# A nanobody against the Tateyamaria DUF3775 protein

The surface we are going to look at, on a DUF3775 domain-containing protein from Tateyamaria, was a patch of helices and connecting loops. It presented a nanobody with aromatic rings, charged side chains and stretches of exposed backbone.

The target sequence: MELEIERAVVAQVVLMGRELERAEAELRGLIDRLDTDEQAELIAIMWVGRGAFEPDDWNEALHTAESEATTPCADYLLGTPHFTDHLEAGMEALGLPLGDDEDALLR

The starting nanobody: QVQLVESGGGLVQPRGSLRLSCAASGFTSSIDIYSWYRQAPGKEREMVSTINLRRGIINYSDSVKGRFTISRDNAKNTVYLHMNSLKPEDTAVYYCNANALWDNPWGQGTQVTVSS

Folding the sequences together gives this model.
Amino acid sequence: MELEIERAVVAQVVLMGRELERAEAELRGLIDRLDTDEQAELIAIMWVGRGAFEPDDWNEALHTAESEATTPCADYLLGTPHFTDHLEAGMEALGLPLGDDEDALLR
Amino acid sequence: QVQLVESGGGLVQPRGSLRLSCAASGFTSSIDIYSWYRQAPGKEREMVSTINLRRGIINYSDSVKGRFTISRDNAKNTVYLHMNSLKPEDTAVYYCNANALWDNPWGQGTQVTVSS
């Protein structure tokens, strides 16, 4: 499975999202600079992680994220409680676990 | 789009009970998570309870565990917050929030006042 968004970028969103008191402006800037395809992937990953879509329905989740966007991506994502846990769970369910990527960023 | 309307707030004595309701309308089948938040005067809004409909997971803040219960009536698209053993510290405006596809709507809030 190939994503347009890099795993390292998803891991960075997760780590910054756990430090919002300090990192919110930086995180919003990161998300806003992603291409629309990458933003749709980020949201679809989060939906898989929170259970809105099964991992086998990835193409449907991605299509929905691409075609039904009504809110700026950063506003929607950061307005979702536990979005960092959902992103981690989504990446794991898709077979792309973030453990090594997160470890690399913490060094 | 999803709309949320809270009701059931009011004035109650310490150790009393109250049930809040959050009625959802619109594209309610898209809702994955309902949450209750509260905001006391001069404080930031804080999470009280969440229910994830897809995974069947319920969470409570430490300040309300054992006293508050979140529940849902599937037939009415309504979520409840059952509040027991109320304390003056529970005085706040209570807000319902939902997380749906590209939509995180809030209700207007309902005031709960626990007399001191």

Nothing here was measured in an experiment: structures and binding effects alike were predicted by computation. Numbering runs sequentially along each chain, without an antibody scheme. Each trial made substitutions in the best binder so far, which I'll call the current lead.

## CDR3 and the surface around target Tyr76

Trial 1 made W102Y, which was expected to hurt badly. The binder's Trp102, in CDR3, had nestled among target residues including Ile43, Trp47, Ala69 and Tyr76, and hydrogen-bonded to the backbone of Ala65. With tyrosine, the nanobody could not be placed reliably. Apparently an aromatic ring alone was not enough.

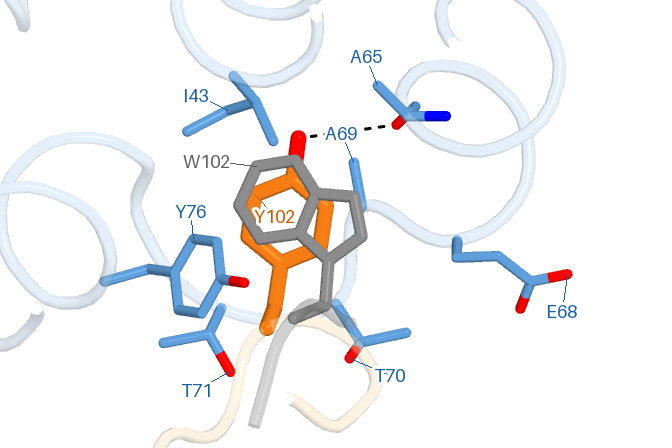
W102Y, with the old side chain in gray, the new one in orange, and target residues including Ile43, Ala65 and Tyr76 in blue. The close-ups each come from a single predicted structure, whose polar contacts are dashed; a bond that most other predictions lack is treated as absent in the text.

Trial 2 combined W102A and N104F, and the pair was predicted to hurt severely. Asn104, also in CDR3, had hydrogen-bonded to target Thr80 and the backbone of Tyr76 and Gly79. Phenylalanine's side chain cannot do that, and alanine has little of tryptophan's bulk. No convincing complex emerged, and either change could have been responsible.

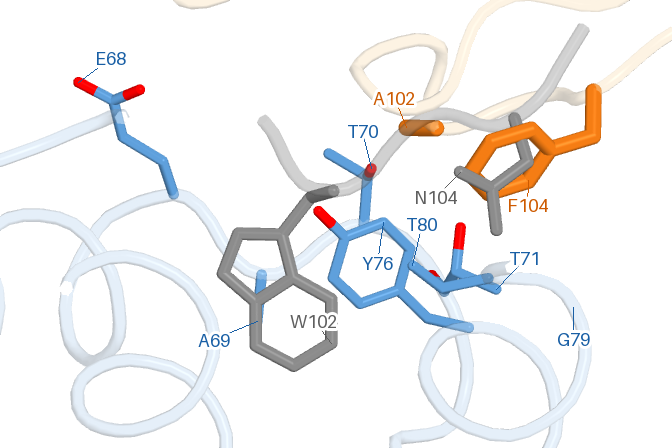
W102A and N104F laid onto the earlier pose, near target Glu68, Tyr76 and Thr80.

In trial 3, N99Y with D103Y was expected to hurt greatly. Both CDR3 residues had only grazed the target, Asn99 near its Arg50 and Pro81, and Asp103 at its Tyr76. The binding arrangement became uncertain. Such faint contacts don't explain that, though the rings may have lacked room.

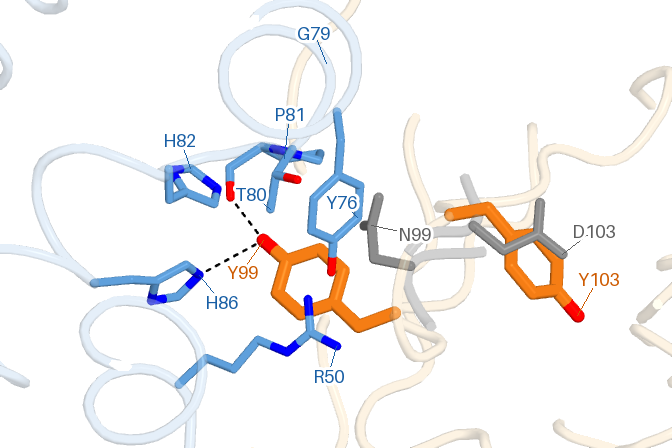
N99Y and D103Y beside target Arg50, Tyr76, Pro81 and His86.

## CDR2, CDR3 and the region of target Trp47

Trial 4 paired R55K with L101P and was predicted to hurt. In CDR2, Lys55 hydrogen-bonded to the backbone of target Gly49, where arginine had reached Val48. In CDR3, proline still rested against target Trp47, but the neighboring binder Trp102 lost its packing and backbone hydrogen bond with target Thr71. Proline may have constrained the loop, although this trial could not separate the substitutions.

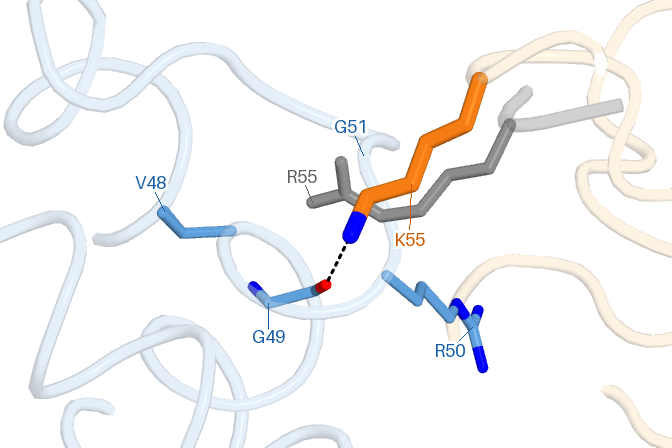
R55K beside target Val48, Gly49, Arg50 and Gly51.

Trial 5 tried W102M, which was expected to hurt a great deal. Methionine kept a backbone hydrogen bond to target Thr71 but none of tryptophan's packing, and binder Asn104 lost its bond to target Gly79. A flexible hydrophobic chain seemed a poor stand-in for the broad, rigid indole.

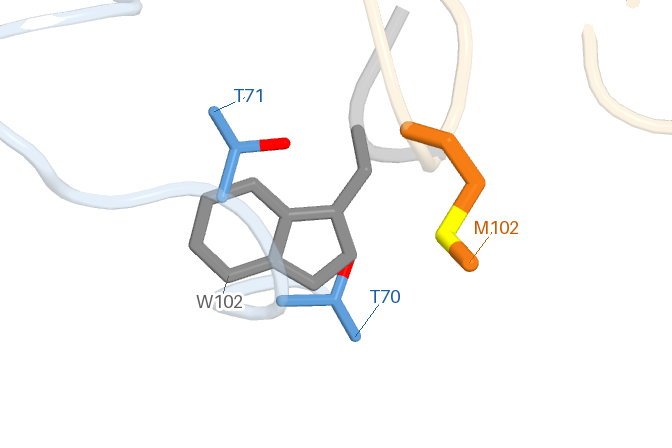
W102M near target Thr70 and Thr71, with the old binder laid onto the new pose.

## Contacts at target Thr80 and Arg50

For N104Q, in trial 6, the prediction was that it would hurt badly. Glutamine carries the same amide that asparagine had offered target Tyr76, Gly79 and Thr80, yet the model found no dependable placement. The extra carbon may have pushed that amide out of register.

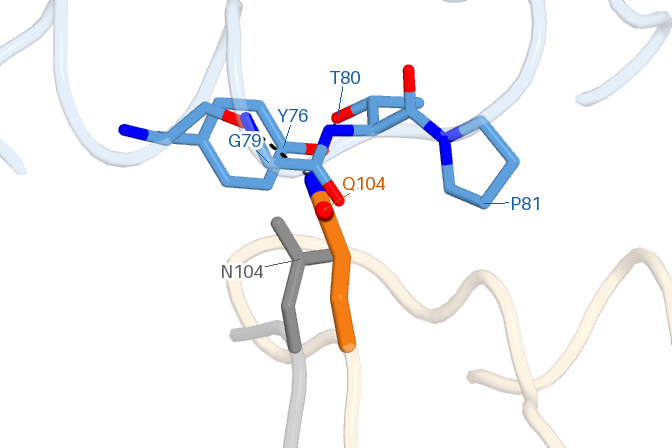
N104Q with target Tyr76, Gly79, Thr80 and Pro81.

Trial 7 introduced I33K in CDR1 and was expected to hurt severely. Ile33 had leaned against target Arg50, and with lysine the complex was no longer well defined. Plausibly, a positive charge was unwelcome beside that arginine.

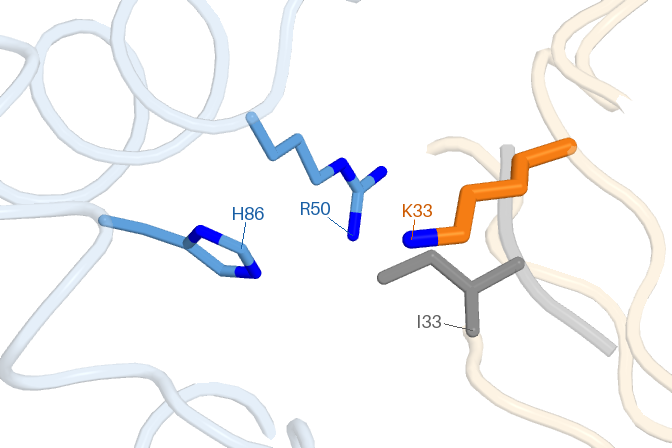
I33K near target Arg50 and His86.

N104I, in trial 8, was predicted to hurt. Isoleucine lay against target Tyr76, Gly79 and Thr80 but made none of asparagine's hydrogen bonds. Together with the glutamine result, this suggested that the site needed both polarity and a particular reach.

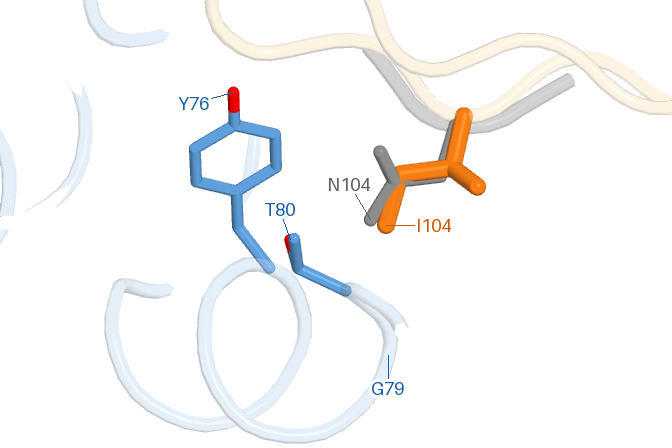
N104I beside target Tyr76, Gly79 and Thr80.

Trial 9 made N99E, which was expected to help. Where asparagine had hardly reached the target, glutamate formed a salt bridge with its Arg50, hydrogen-bonded to His86 and packed against Pro81. A longer, negative side chain apparently suited the space between arginine and histidine. Elsewhere, the binder's framework Tyr37 gained a hydrogen bond to target His82, and its Arg54 bonded to the target backbone at Gly51 and Ala52, while its Ala100 and Trp102 gave up some hydrogen bonding. This variant became the current lead.

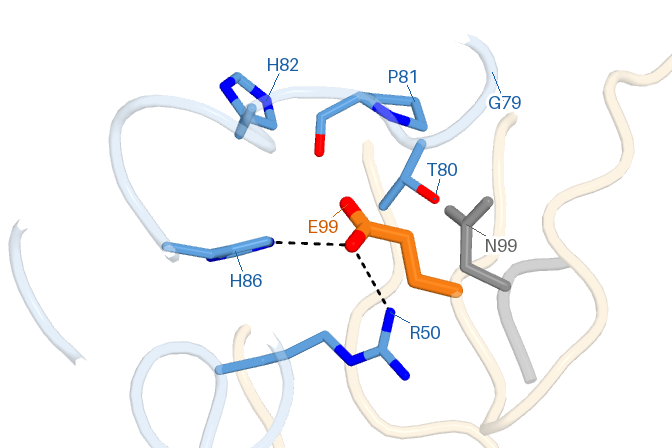
N99E among target Arg50, Pro81, His82 and His86.

## The binder's loops around target Arg50 and Gly51

In trial 10, D32L with W102V was predicted to hurt heavily. Asp32, in CDR1, had formed its own salt bridge with target Arg50. Leucine removed that charge, while valine removed the ring that had met target Ile43 and Trp47. The nanobody had no trustworthy position, and the blame could not be divided.

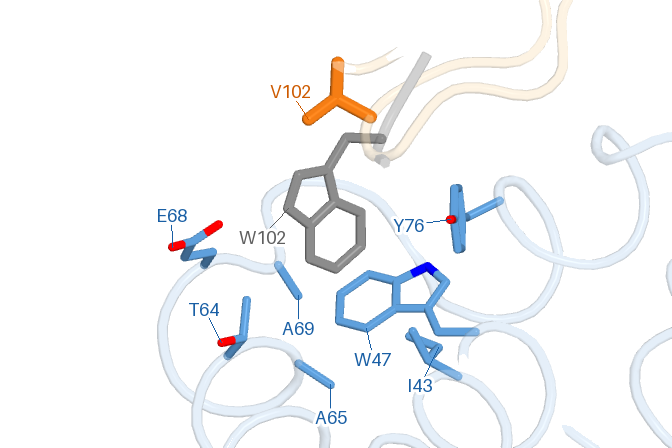
W102V laid onto the earlier pose, among target Ile43, Trp47, Glu68 and Tyr76.

Trial 11 brought R55Y and N104Y, together expected to hurt badly. Tyr55 left target Val48 and Gly51 for contacts with Phe53, Glu54 and Asp57. Tyr104 still touched target Pro81 but lacked the hydrogen bonds to Gly79 and Thr80, and binder Asp32 lost its salt bridge. The nanobody seems to have shifted, with the new contacts failing to repay the old.

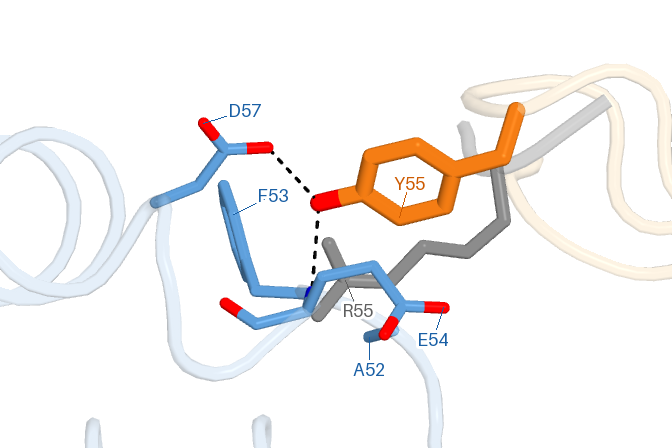
R55Y near target Phe53, Glu54 and Asp57, with the old binder laid onto the new pose.

D32E and L101M, in trial 12, were predicted to hurt greatly. Glu32 kept the negative charge but touched target Ala52 and no longer paired with Arg50. Met101 retained leucine's contact with target Trp47 and added Phe53, but lost its backbone hydrogen bonds. Both substitutions look conservative, and either might have upset the geometry.

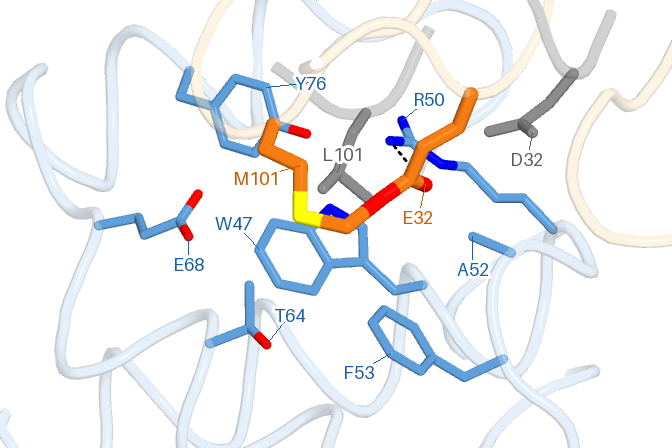
L101M and D32E with target Trp47, Arg50, Ala52 and Phe53.

Trial 13 made R55K alone, and it was expected to help. Lysine stayed against target Gly51 and moved the hydrogen bond from the backbone of Val48 to that of Gly49, perhaps a more comfortable fit for its compact charged tip. That pointed to proline as the likelier problem in trial 4, though the binder then lacked Glu99. R55K joined N99E in the current lead.

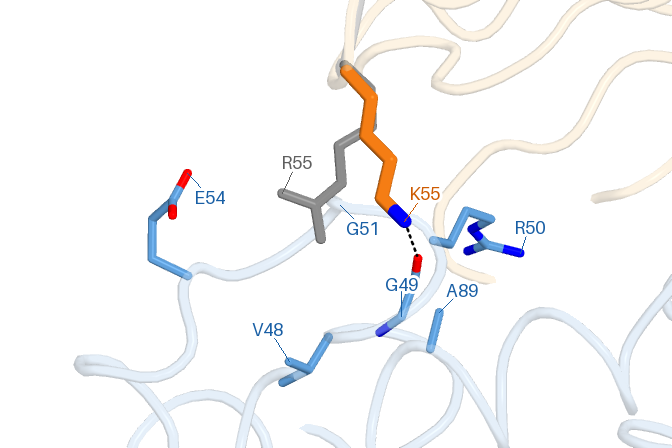
R55K with target Val48, Gly49, Arg50 and Gly51.

Trial 14 combined E99S and W102I, a pairing expected to hurt severely. Serine scarcely reached the target, losing the salt bridge to Arg50 and the hydrogen bond to His86. Of tryptophan's partners, isoleucine kept only target Glu68. Both losses probably mattered, but neither was isolated.

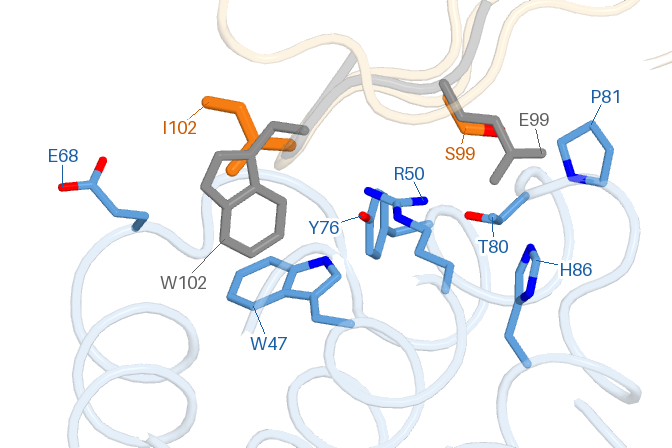
W102I and E99S among target Trp47, Arg50, Glu68 and His86.

In trial 15, R54K with D103S was predicted to help. Lys54, in CDR2, kept contact with target Gly51 but let go of Ala52, and Ser103 brushed target Tyr76 where aspartate had made no lasting contact. Nearby, binder Lys55 settled against target Arg50, and binder Asn97 against target Pro81, while binder Leu101 lost backbone hydrogen bonds. These mixed changes gave no clear explanation, and both substitutions entered the current lead together.

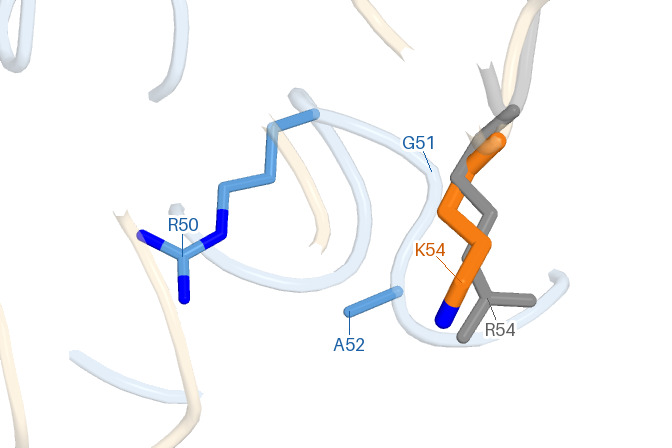
R54K beside target Arg50, Gly51 and Ala52.

Trial 16 tried A100R, which was expected to make little difference. This CDR3 position hydrogen-bonded to target Arg50 and Tyr76 through its own backbone, and arginine did the same, which probably explains the tolerance. Some neighboring contacts came and went, and the current lead kept its alanine.

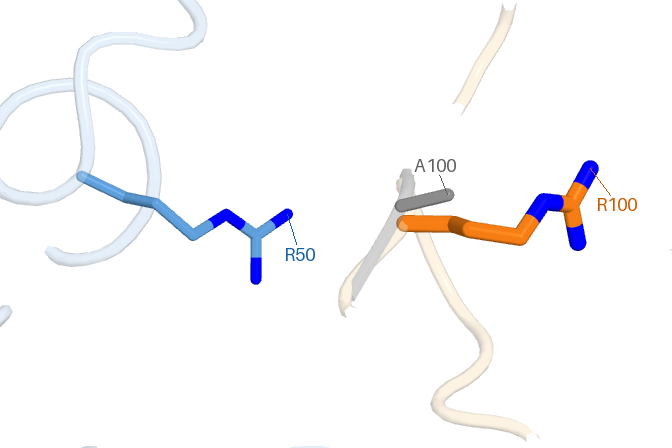
A100R next to target Arg50.

## The interface as a whole

The best design came from trial 15 and carried R54K, R55K, N99E and D103S. Relative to the start, these were together expected to help greatly, and the interface was modelled with confidence.

Its sequence: QVQLVESGGGLVQPRGSLRLSCAASGFTSSIDIYSWYRQAPGKEREMVSTINLKKGIINYSDSVKGRFTISRDNAKNTVYLHMNSLKPEDTAVYYCNAEALWSNPWGQGTQVTVSS

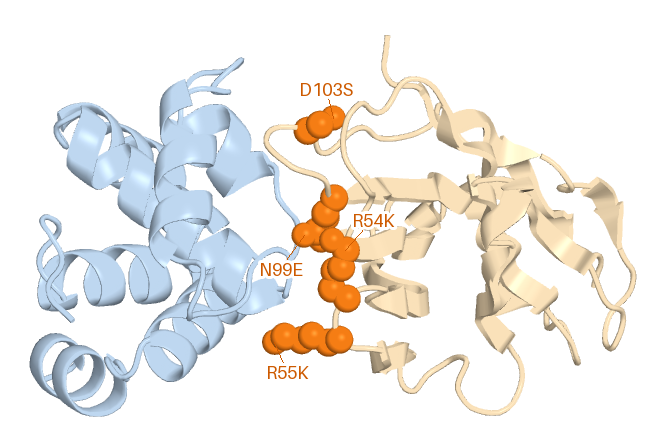
The final complex, with the target in pale blue, the binder in pale orange, and the side chains changed by R54K, R55K, N99E and D103S as orange spheres.

So what did this target want? In CDR3, the predictions favored tryptophan at binder position 102, among target Ile43, Trp47 and Tyr76, and asparagine at 104, with its short amide beside target Gly79 and Thr80. Around target Arg50, they favored a binder with glutamate at 99 and hydrophobic isoleucine at 33, and probably aspartate at 32, although that was never changed alone. In CDR2, they preferred lysine to arginine at 55, while the binder's Lys54 and Ser103 were supported only as a pair.

The predictions argued against shrinking the tryptophan, lengthening the asparagine or removing its polarity, and putting a positive charge at binder position 33. Even a chemically similar replacement was risky where a side chain already appeared to fit.